A phenylalanine on a helix of the Eikenella cell division protein ZapA offers its ring to a nanobody, with a leucine and a methionine on neighbouring turns and acidic side chains around the edges.

The target sequence is: MDSIDIFIDSYLDISFRAMTREGITDDDCDNLINSLSVVKGEYQDKDCIPKKLVNVFIDMLLYLWHCLEQQENIYNNIEQANKLKYLVNQLQYIASSMTAS

The starting nanobody is: QVQLVESGGGLVQTGDSLRLSCAASGRTSGISFMGWFRQAPGKERELVAAILISSGKLYYADFAKGRFTISRDNAKNMLYLRMSSLKPEDTAVYYCAAFGFSSSPDFIGWLPYWGQGTQVTVSS

Predicted structure:
């Protein structure tokens, strides 16, 4: 499995649970963040990004923000909402740094 | 799109075992997640067990842990739920579900495809 496939797999795993009342864990967040950092390291010297990664980036931050709003407004779970906010901020930073350079 | 047909439900006694089957047909590309949900009268539909197709990672609701086993036959497009030590509280309609992530102008998120459901009734 290449690094992008590992990242996508980690995203699918966490994205399903992000909508549940149980929510996500700190380990989930760390795993996803770290997997994207690996992809960034492999692509920092390249002037292109595969379509399958771009496809995830198009939806990822918007979807996770929806999950954040659900945790806060529907489930009244501010701790989960803050955890999702941290995750979104970290993923946005890595993705932005990866596509800007 | 994907079509899901459950079978194997029925009336059983407390302590019995039962295996539910779900046949998936049609377009399965884009399905990332398959699982079983249940709905008892007057209650919300709740997750029983699920499989993330890409990794094979399994998820179980607390009430299912140690009693229920989910499995998938990739070659036959079959999803199974083996239920043991059944209790009257397990009485519900059990639904096979498949989830794909949808990104459209009207909807962004996990889009469920549901089967028709199969009744499981556990008598005391």
């Amino acid at each position: 499995m290449d690094s992008i496939d590992i990242f996508i797999d980690s995203y699918l795993d966490i994205s399903f649970r992000a909508m549940t009342r149980e929510g996500i864990t700190d380990d989930d967040c760390d795993n996803l963040i770290n997997s994207l950092s690996v992809v960034k390291g492999e692509y920092q010297d390249k002037d292109c990004i595969p379509k399958k990664l771009v496809n995830v980036f198009i939806d990822m931050l918007l979807y996770l923000w929806h999950c954040l709003e659900q945790q806060e407004n529907i489930y009244n779970n501010i701790e989960q909402a803050n955890k999702l906010k941290y995750l979104v901020n970290q993923l946005q930073y890595i993705a932005s740094s990866m596509t800007a350079s | 799109q994907v079509q899901l047909v459950e079978s194997g439900g029925g009336l059983v006694q407390t302590g019995d075992s039962l295996r539910l089957s779900c046949a998936a047909s049609g377009r399965t590309s884009g399905i990332s997640f398959m699982g079983w949900f249940r709905q008892a009268p007057g209650k919300e539909r709740e997750l029983v067990a699920a499989i993330l197709i890409s990794s094979g990672k399994l998820y179980y609701a607390d009430f299912a842990k140690g009693r229920f086993t989910i499995s998938r036959d990739n070659a036959k497009n079959m999803l199974y739920l083996r239920m043991s030590s059944l209790k009257p509280e397990d009485t519900a309609v059990y639904y096979c579900a498949a989830f794909g992530f949808s990104s459209s102008p009207d909807f962004i998120g996990w889009l469920p495809y549901w089967g028709q459901g199969t009744q499981v009734t556990v008598s005391s």

Numbering runs sequentially along each chain, with no antibody scheme. All structures here are models, and every verdict on binding comes from computation rather than measurement.

That phenylalanine is the target's F16, and the binder's F33 and F99 lie against it. CDR2 covers the stretch of target from D9 to R17, while CDR3 reaches across to D59, L62 and Y63 on another helix. Each design is compared with its parent, the best design up to that point.

We begin with F to W at position 101 in CDR3, where the phenylalanine rests on target D59 and Y63. Predicted binding is improved, and this becomes the parent. The indole keeps both contacts and adds a hydrogen bond to D59, which phenylalanine cannot offer and which may explain the gain. Binder W110 also leaves Y63 to hydrogen-bond with target S15, and binder F99 picks up target M19.

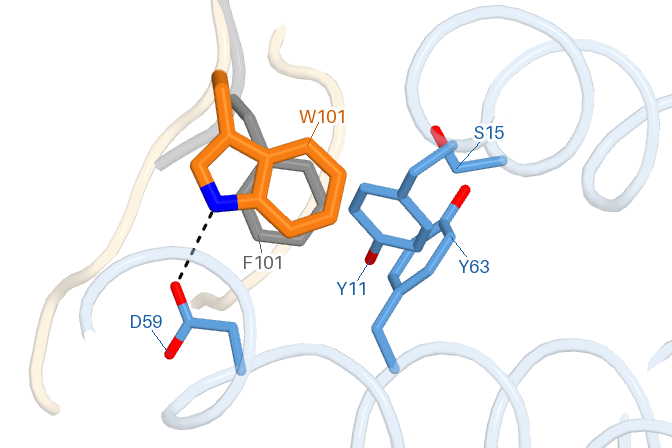
F to W at position 101 near target Y11, S15, D59 and Y63, with the old side chain gray, the new one orange and target residues blue. Each close-up shows one of several predicted models, with close polar atoms joined by dashes; only those that persist from model to model count as bonds in the text.

The next design combines A to P at position 50, F to M at position 99 and S to I at position 103. The alanine touches target F16, the phenylalanine covers F16 and M19, and the serine hydrogen-bonds to D59. Predicted affinity falls sharply, and the model cannot place the binder reliably. A proline in a strand, a lost ring and a lost hydroxyl are all plausible causes.

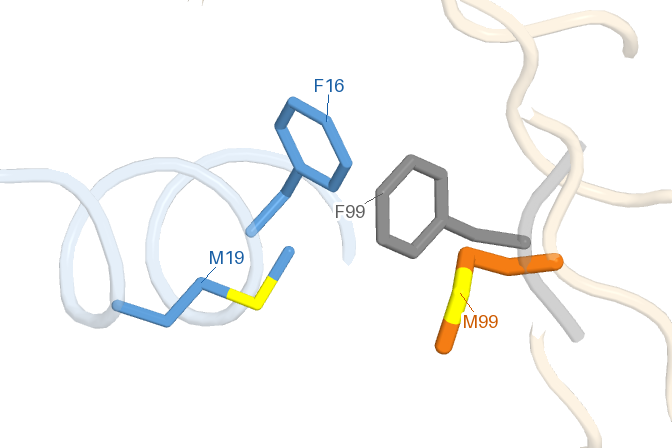
F to M at position 99 beside target F16 and M19, with the variant overlaid on the parent's pose.

In CDR2, L to Y at position 52 comes with S to N at position 54. The leucine sits on target L12, and the serine only grazes D9 and L12. The pair is predicted to be neutral, so the parent stays. The tyrosine leaves L12 to lie against D9 and hydrogen-bond to it, apparently an even trade, while the asparagine remains peripheral.

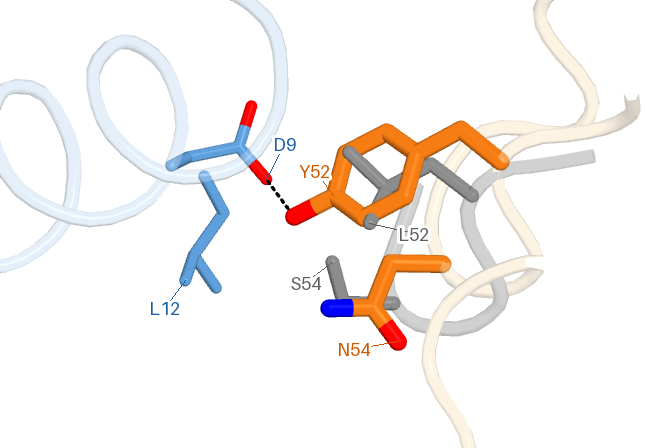
L to Y at position 52 and S to N at position 54, near target D9 and L12.

P to A at position 112 alters a CDR3 residue with no persistent target contact. Predicted binding is unchanged, and the mutation is not kept. Alanine makes no contact either, and the loop seems not to need proline's rigidity.

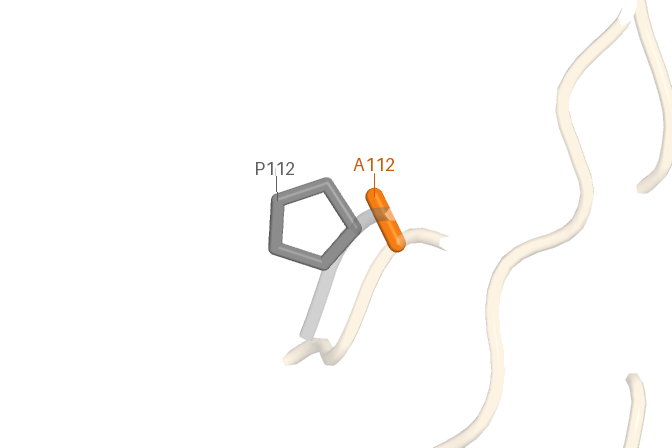
P to A at position 112, with no target residue near enough to draw.

Now take F to Y at position 33 in CDR1 with W to L at position 110 in CDR3. The phenylalanine contacts target L12 and F16; the tryptophan spans L12, F16 and M19 and bonds to S15. This design is predicted to be strongly deleterious. The tyrosine hydrogen-bonds to the backbone of L12 and D13, and both new residues keep F16, but neither packs against L12, and the S15 bond is gone. Poorer coverage of the hydrophobic patch is a likely cause, though either mutation could be responsible.

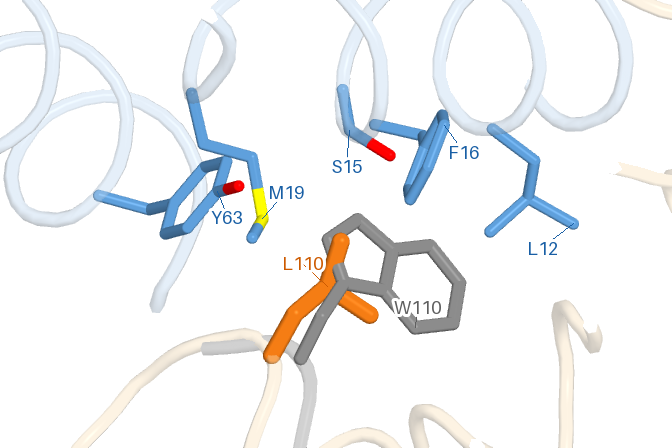
W to L at position 110 among target L12, S15, F16, M19 and Y63.

Another design carries Y to F at position 59, W to I at position 101 and G to Y at position 109. The binder's tyrosine bonds to target D13 and leans on R17, the tryptophan engages target D59 and Y63, and the glycine just brushes Y63. Predicted binding is greatly reduced, with no trustworthy placement of the binder. Losing hydrogen-bond donors could be the trouble, as could crowding where the glycine was.

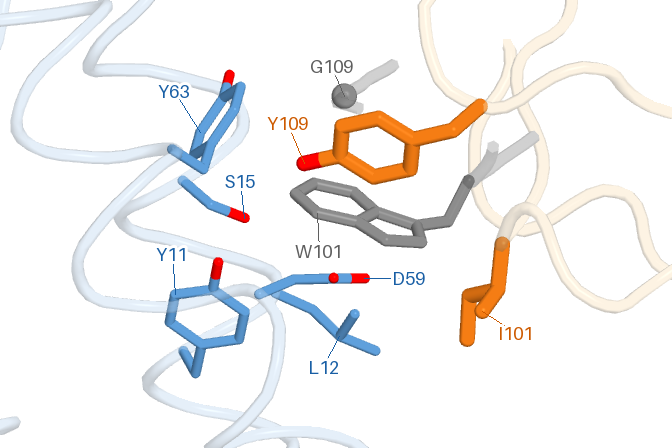
W to I at position 101 and G to Y at position 109, overlaid on the parent's pose near target Y11, L12, S15, D59 and Y63.

L to V at position 52, W to D at position 101 and G to S at position 109 replace the residues that meet target L12, meet D59 and Y63, and skim Y63, respectively. The result is a steep fall in predicted affinity, and the docking is again uncertain. I suspect the aspartate, which would put a negative charge beside target D59 in place of a large ring, but it is not tested alone.

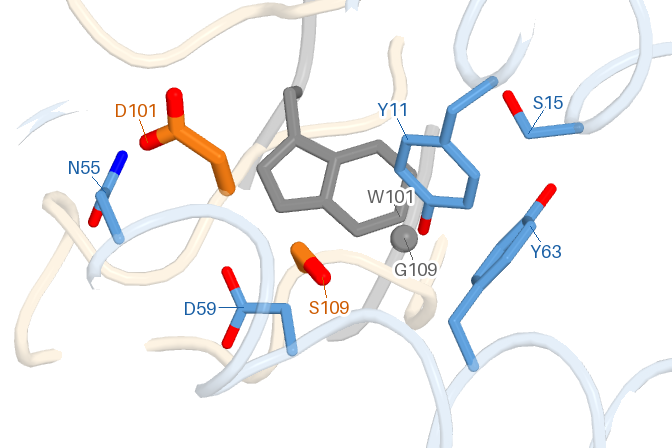
W to D at position 101 and G to S at position 109, with target Y11, S15, N55, D59 and Y63.

Next, L to E at position 52 is paired with W to Y at position 110. The leucine contacts target L12, and the tryptophan covers L12, F16 and M19 while bonding to S15. Predicted affinity holds level, and the parent is retained. Glutamate still reaches L12, presumably with its aliphatic stem. Tyrosine keeps F16, M19 and the S15 bond and trades L12 for Y63, suggesting that another aromatic can serve here.

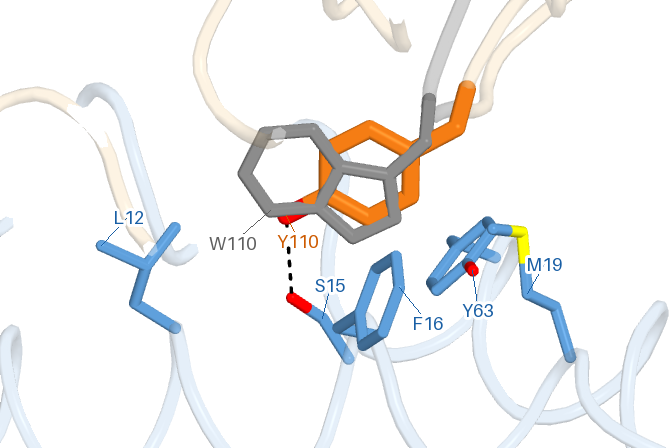
W to Y at position 110, surrounded by target L12, S15, F16, M19 and Y63.

S to A at position 32, L to M at position 52 and L to E at position 111 arrive together. Of the old residues, only L52 has a steady partner, target L12. The combination is predicted to be beneficial, and all three are carried forward. The alanine now touches L12, and the flexible methionine stretches over D9, L12 and D13, while the glutamate stays clear of the target. Broader packing may outweigh the loss of binder W101's bond to target D59, but no single mutation can be credited.

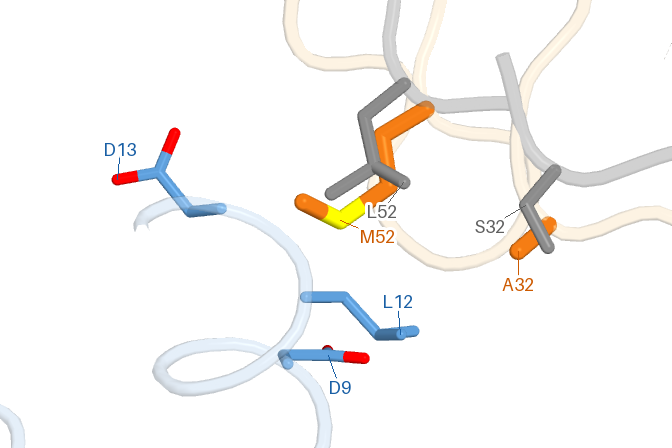
L to M at position 52 and S to A at position 32, beside target D9, L12 and D13.

G to T at position 100 changes a CDR3 residue that does not consistently touch the target. Predicted affinity rises, giving a new parent. The threonine makes no steady contact either, so the effect is probably indirect, perhaps a stiffer loop. Binder W101 regains its bond to target D59, I108 returns to D59 and W110 bonds to S15, although A32 and W101 slip off target L12.

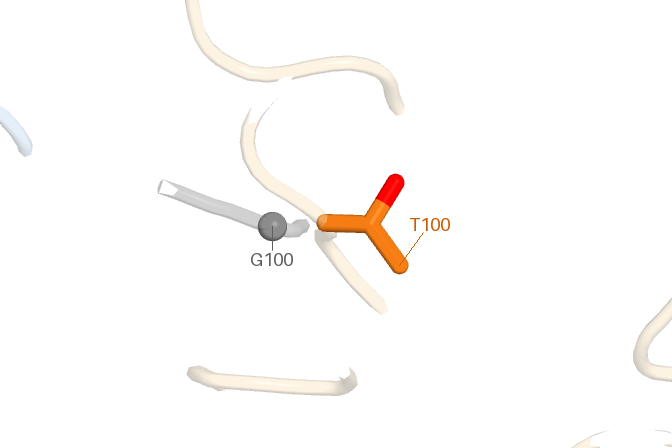
G to T at position 100, where no target residue is close enough to show.

With I to F at position 108, we replace a CDR3 side chain resting on target D59. The mutation is predicted to be neutral and is left behind. The ring extends to target L62 and Y63, but binder W110 shifts from F16 toward Y63, which may cancel any benefit.

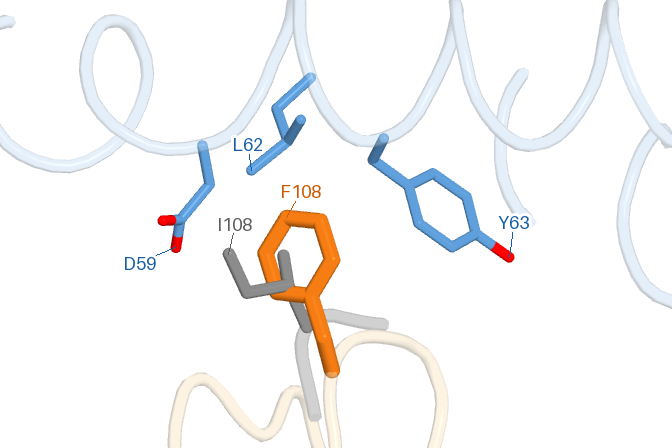
I to F at position 108, against target D59, L62 and Y63.

F to M at position 33 tests the ring that lies on target L12 and F16. Predicted binding is much reduced. Methionine holds F16 but loses L12, as tyrosine did, so this spot appears to need phenylalanine's particular flat, nonpolar shape.

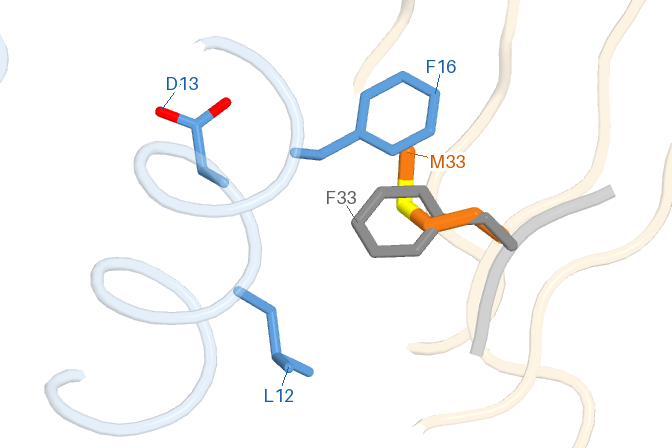
F to M at position 33, near target L12, D13 and F16.

S to V at position 103 replaces the serine that hydrogen-bonds to target D59. Here predicted affinity falls, plainly though less drastically. Valine hardly reaches the aspartate and has no hydroxyl to offer it, which probably accounts for the cost.

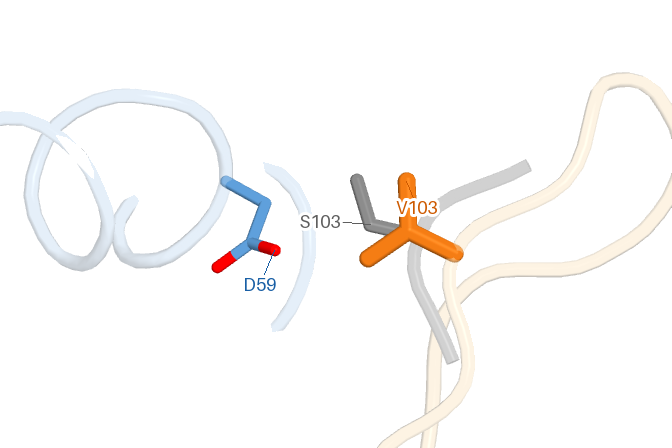
S to V at position 103, next to target D59.

Then comes A to R at position 50 with W to F at position 110. The alanine touches target F16; the tryptophan covers L12, S15, F16 and M19 and bonds to S15. Predicted binding is improved, and both mutations enter the parent. Arginine keeps F16 and forms salt bridges with target D13 and E22, despite the nearby positive charge of target R17. Binder Y59 moves from D13 to E22. Phenylalanine preserves the tryptophan's packing without its hydrogen bond. The salt bridges are an attractive explanation, but the two mutations are never separated.

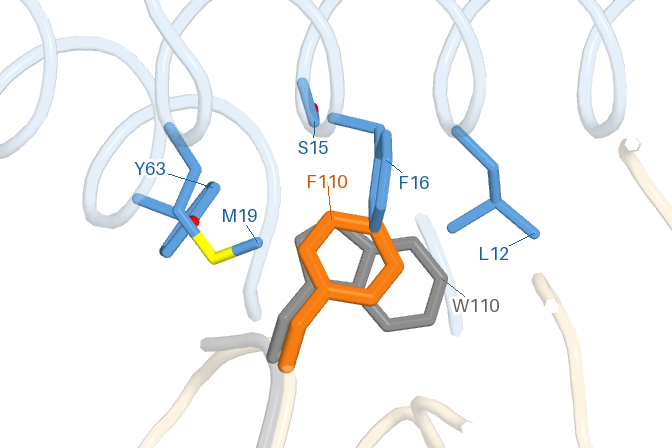
W to F at position 110, facing target L12, S15, F16, M19 and Y63.

The following design has Y to H at position 59, W to Y at position 101 and I to S at position 108. The old residues lie on target E22, on L12 and Y63, and on D59 and Y63, respectively. Together the mutations are predicted to be highly deleterious. Histidine keeps E22, the new tyrosine stays on L12 and bonds to target Y11, and serine bonds to target D59. Neither CDR3 replacement packs on Y63, however, and the new hydrogen bonds seem a poor substitute.

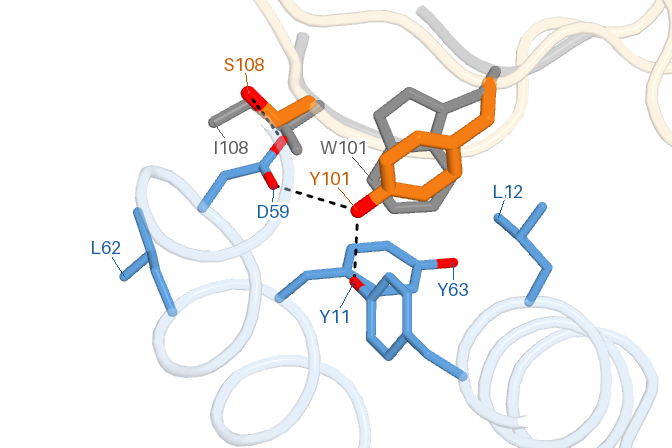
W to Y at position 101 and I to S at position 108, with target Y11, L12, D59, L62 and Y63.

I to V at position 108 shortens the side chain lying on target D59 and Y63. Predicted binding is unchanged, and isoleucine stays. Valine reaches both partners, so the extra carbon seems dispensable.

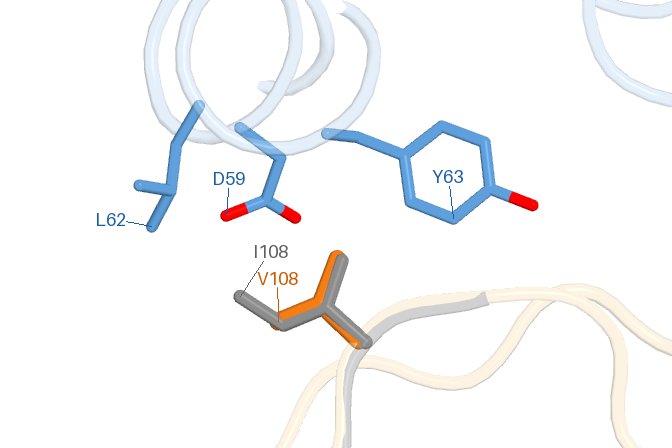
I to V at position 108, near target D59, L62 and Y63.

S to G at position 55 concerns a CDR2 serine in glancing contact with target D9. Predicted affinity stays about where it was, and the mutation is not adopted. Glycine loses that contact, which probably contributed little.

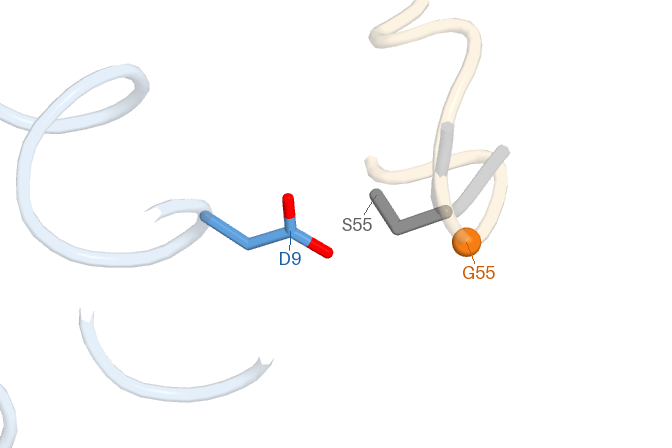
S to G at position 55, beside target D9.

F to L at position 99 replaces the ring spanning target F16 and M19. Predicted affinity falls a long way. Leucine retains F16 but misses M19, and new contacts from binder M52 and W101 do not compensate. The ring's breadth is probably needed to cover both residues.

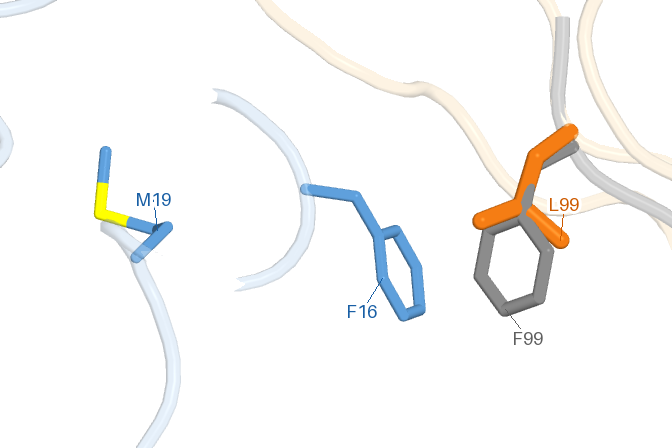
F to L at position 99, against target F16 and M19.

The best design overall is therefore the parent that acquired R50 and F110, which also carries A32, M52, T100, W101 and E111. Its interface is modelled with confidence, and its predicted binding is greatly improved over the start.

Its sequence is: QVQLVESGGGLVQTGDSLRLSCAASGRTSGIAFMGWFRQAPGKERELVARIMISSGKLYYADFAKGRFTISRDNAKNMLYLRMSSLKPEDTAVYYCAAFTWSSSPDFIGFEPYWGQGTQVTVSS

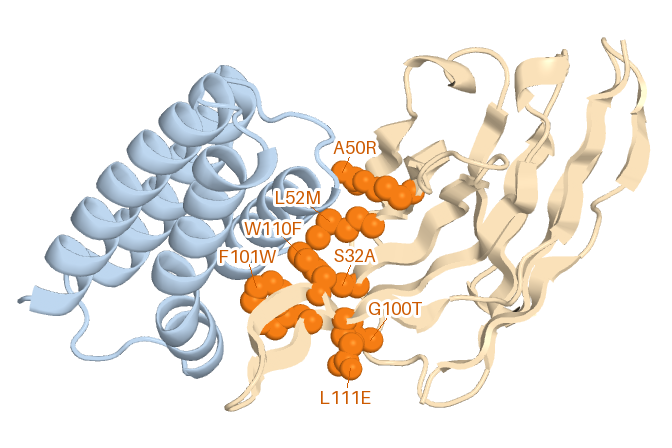
The whole final complex, with the target pale blue, the binder pale orange and side chains that differ from the start as orange spheres.

For this target, the predictions favor aromatic coverage of L12, F16 and M19: phenylalanine at binder positions 33 and 99, and an aromatic ring at 110. Toward target D59 and Y63, they favor tryptophan at 101, a small hydrogen-bond donor at 103 and a hydrophobic residue of fairly flexible size at 108, with threonine preferred to glycine at 100. On the acidic rim, the best model uses binder R50 against target D13 and E22, K57 against D13 and S54 against D9. Binder positions 52, 55 and 112 look forgiving. The predictions argue against swapping the central rings for aliphatic side chains or removing the hydroxyl at 103 and, less certainly, against placing an acid beside target D59 or trading the packing on Y63 for polar contacts.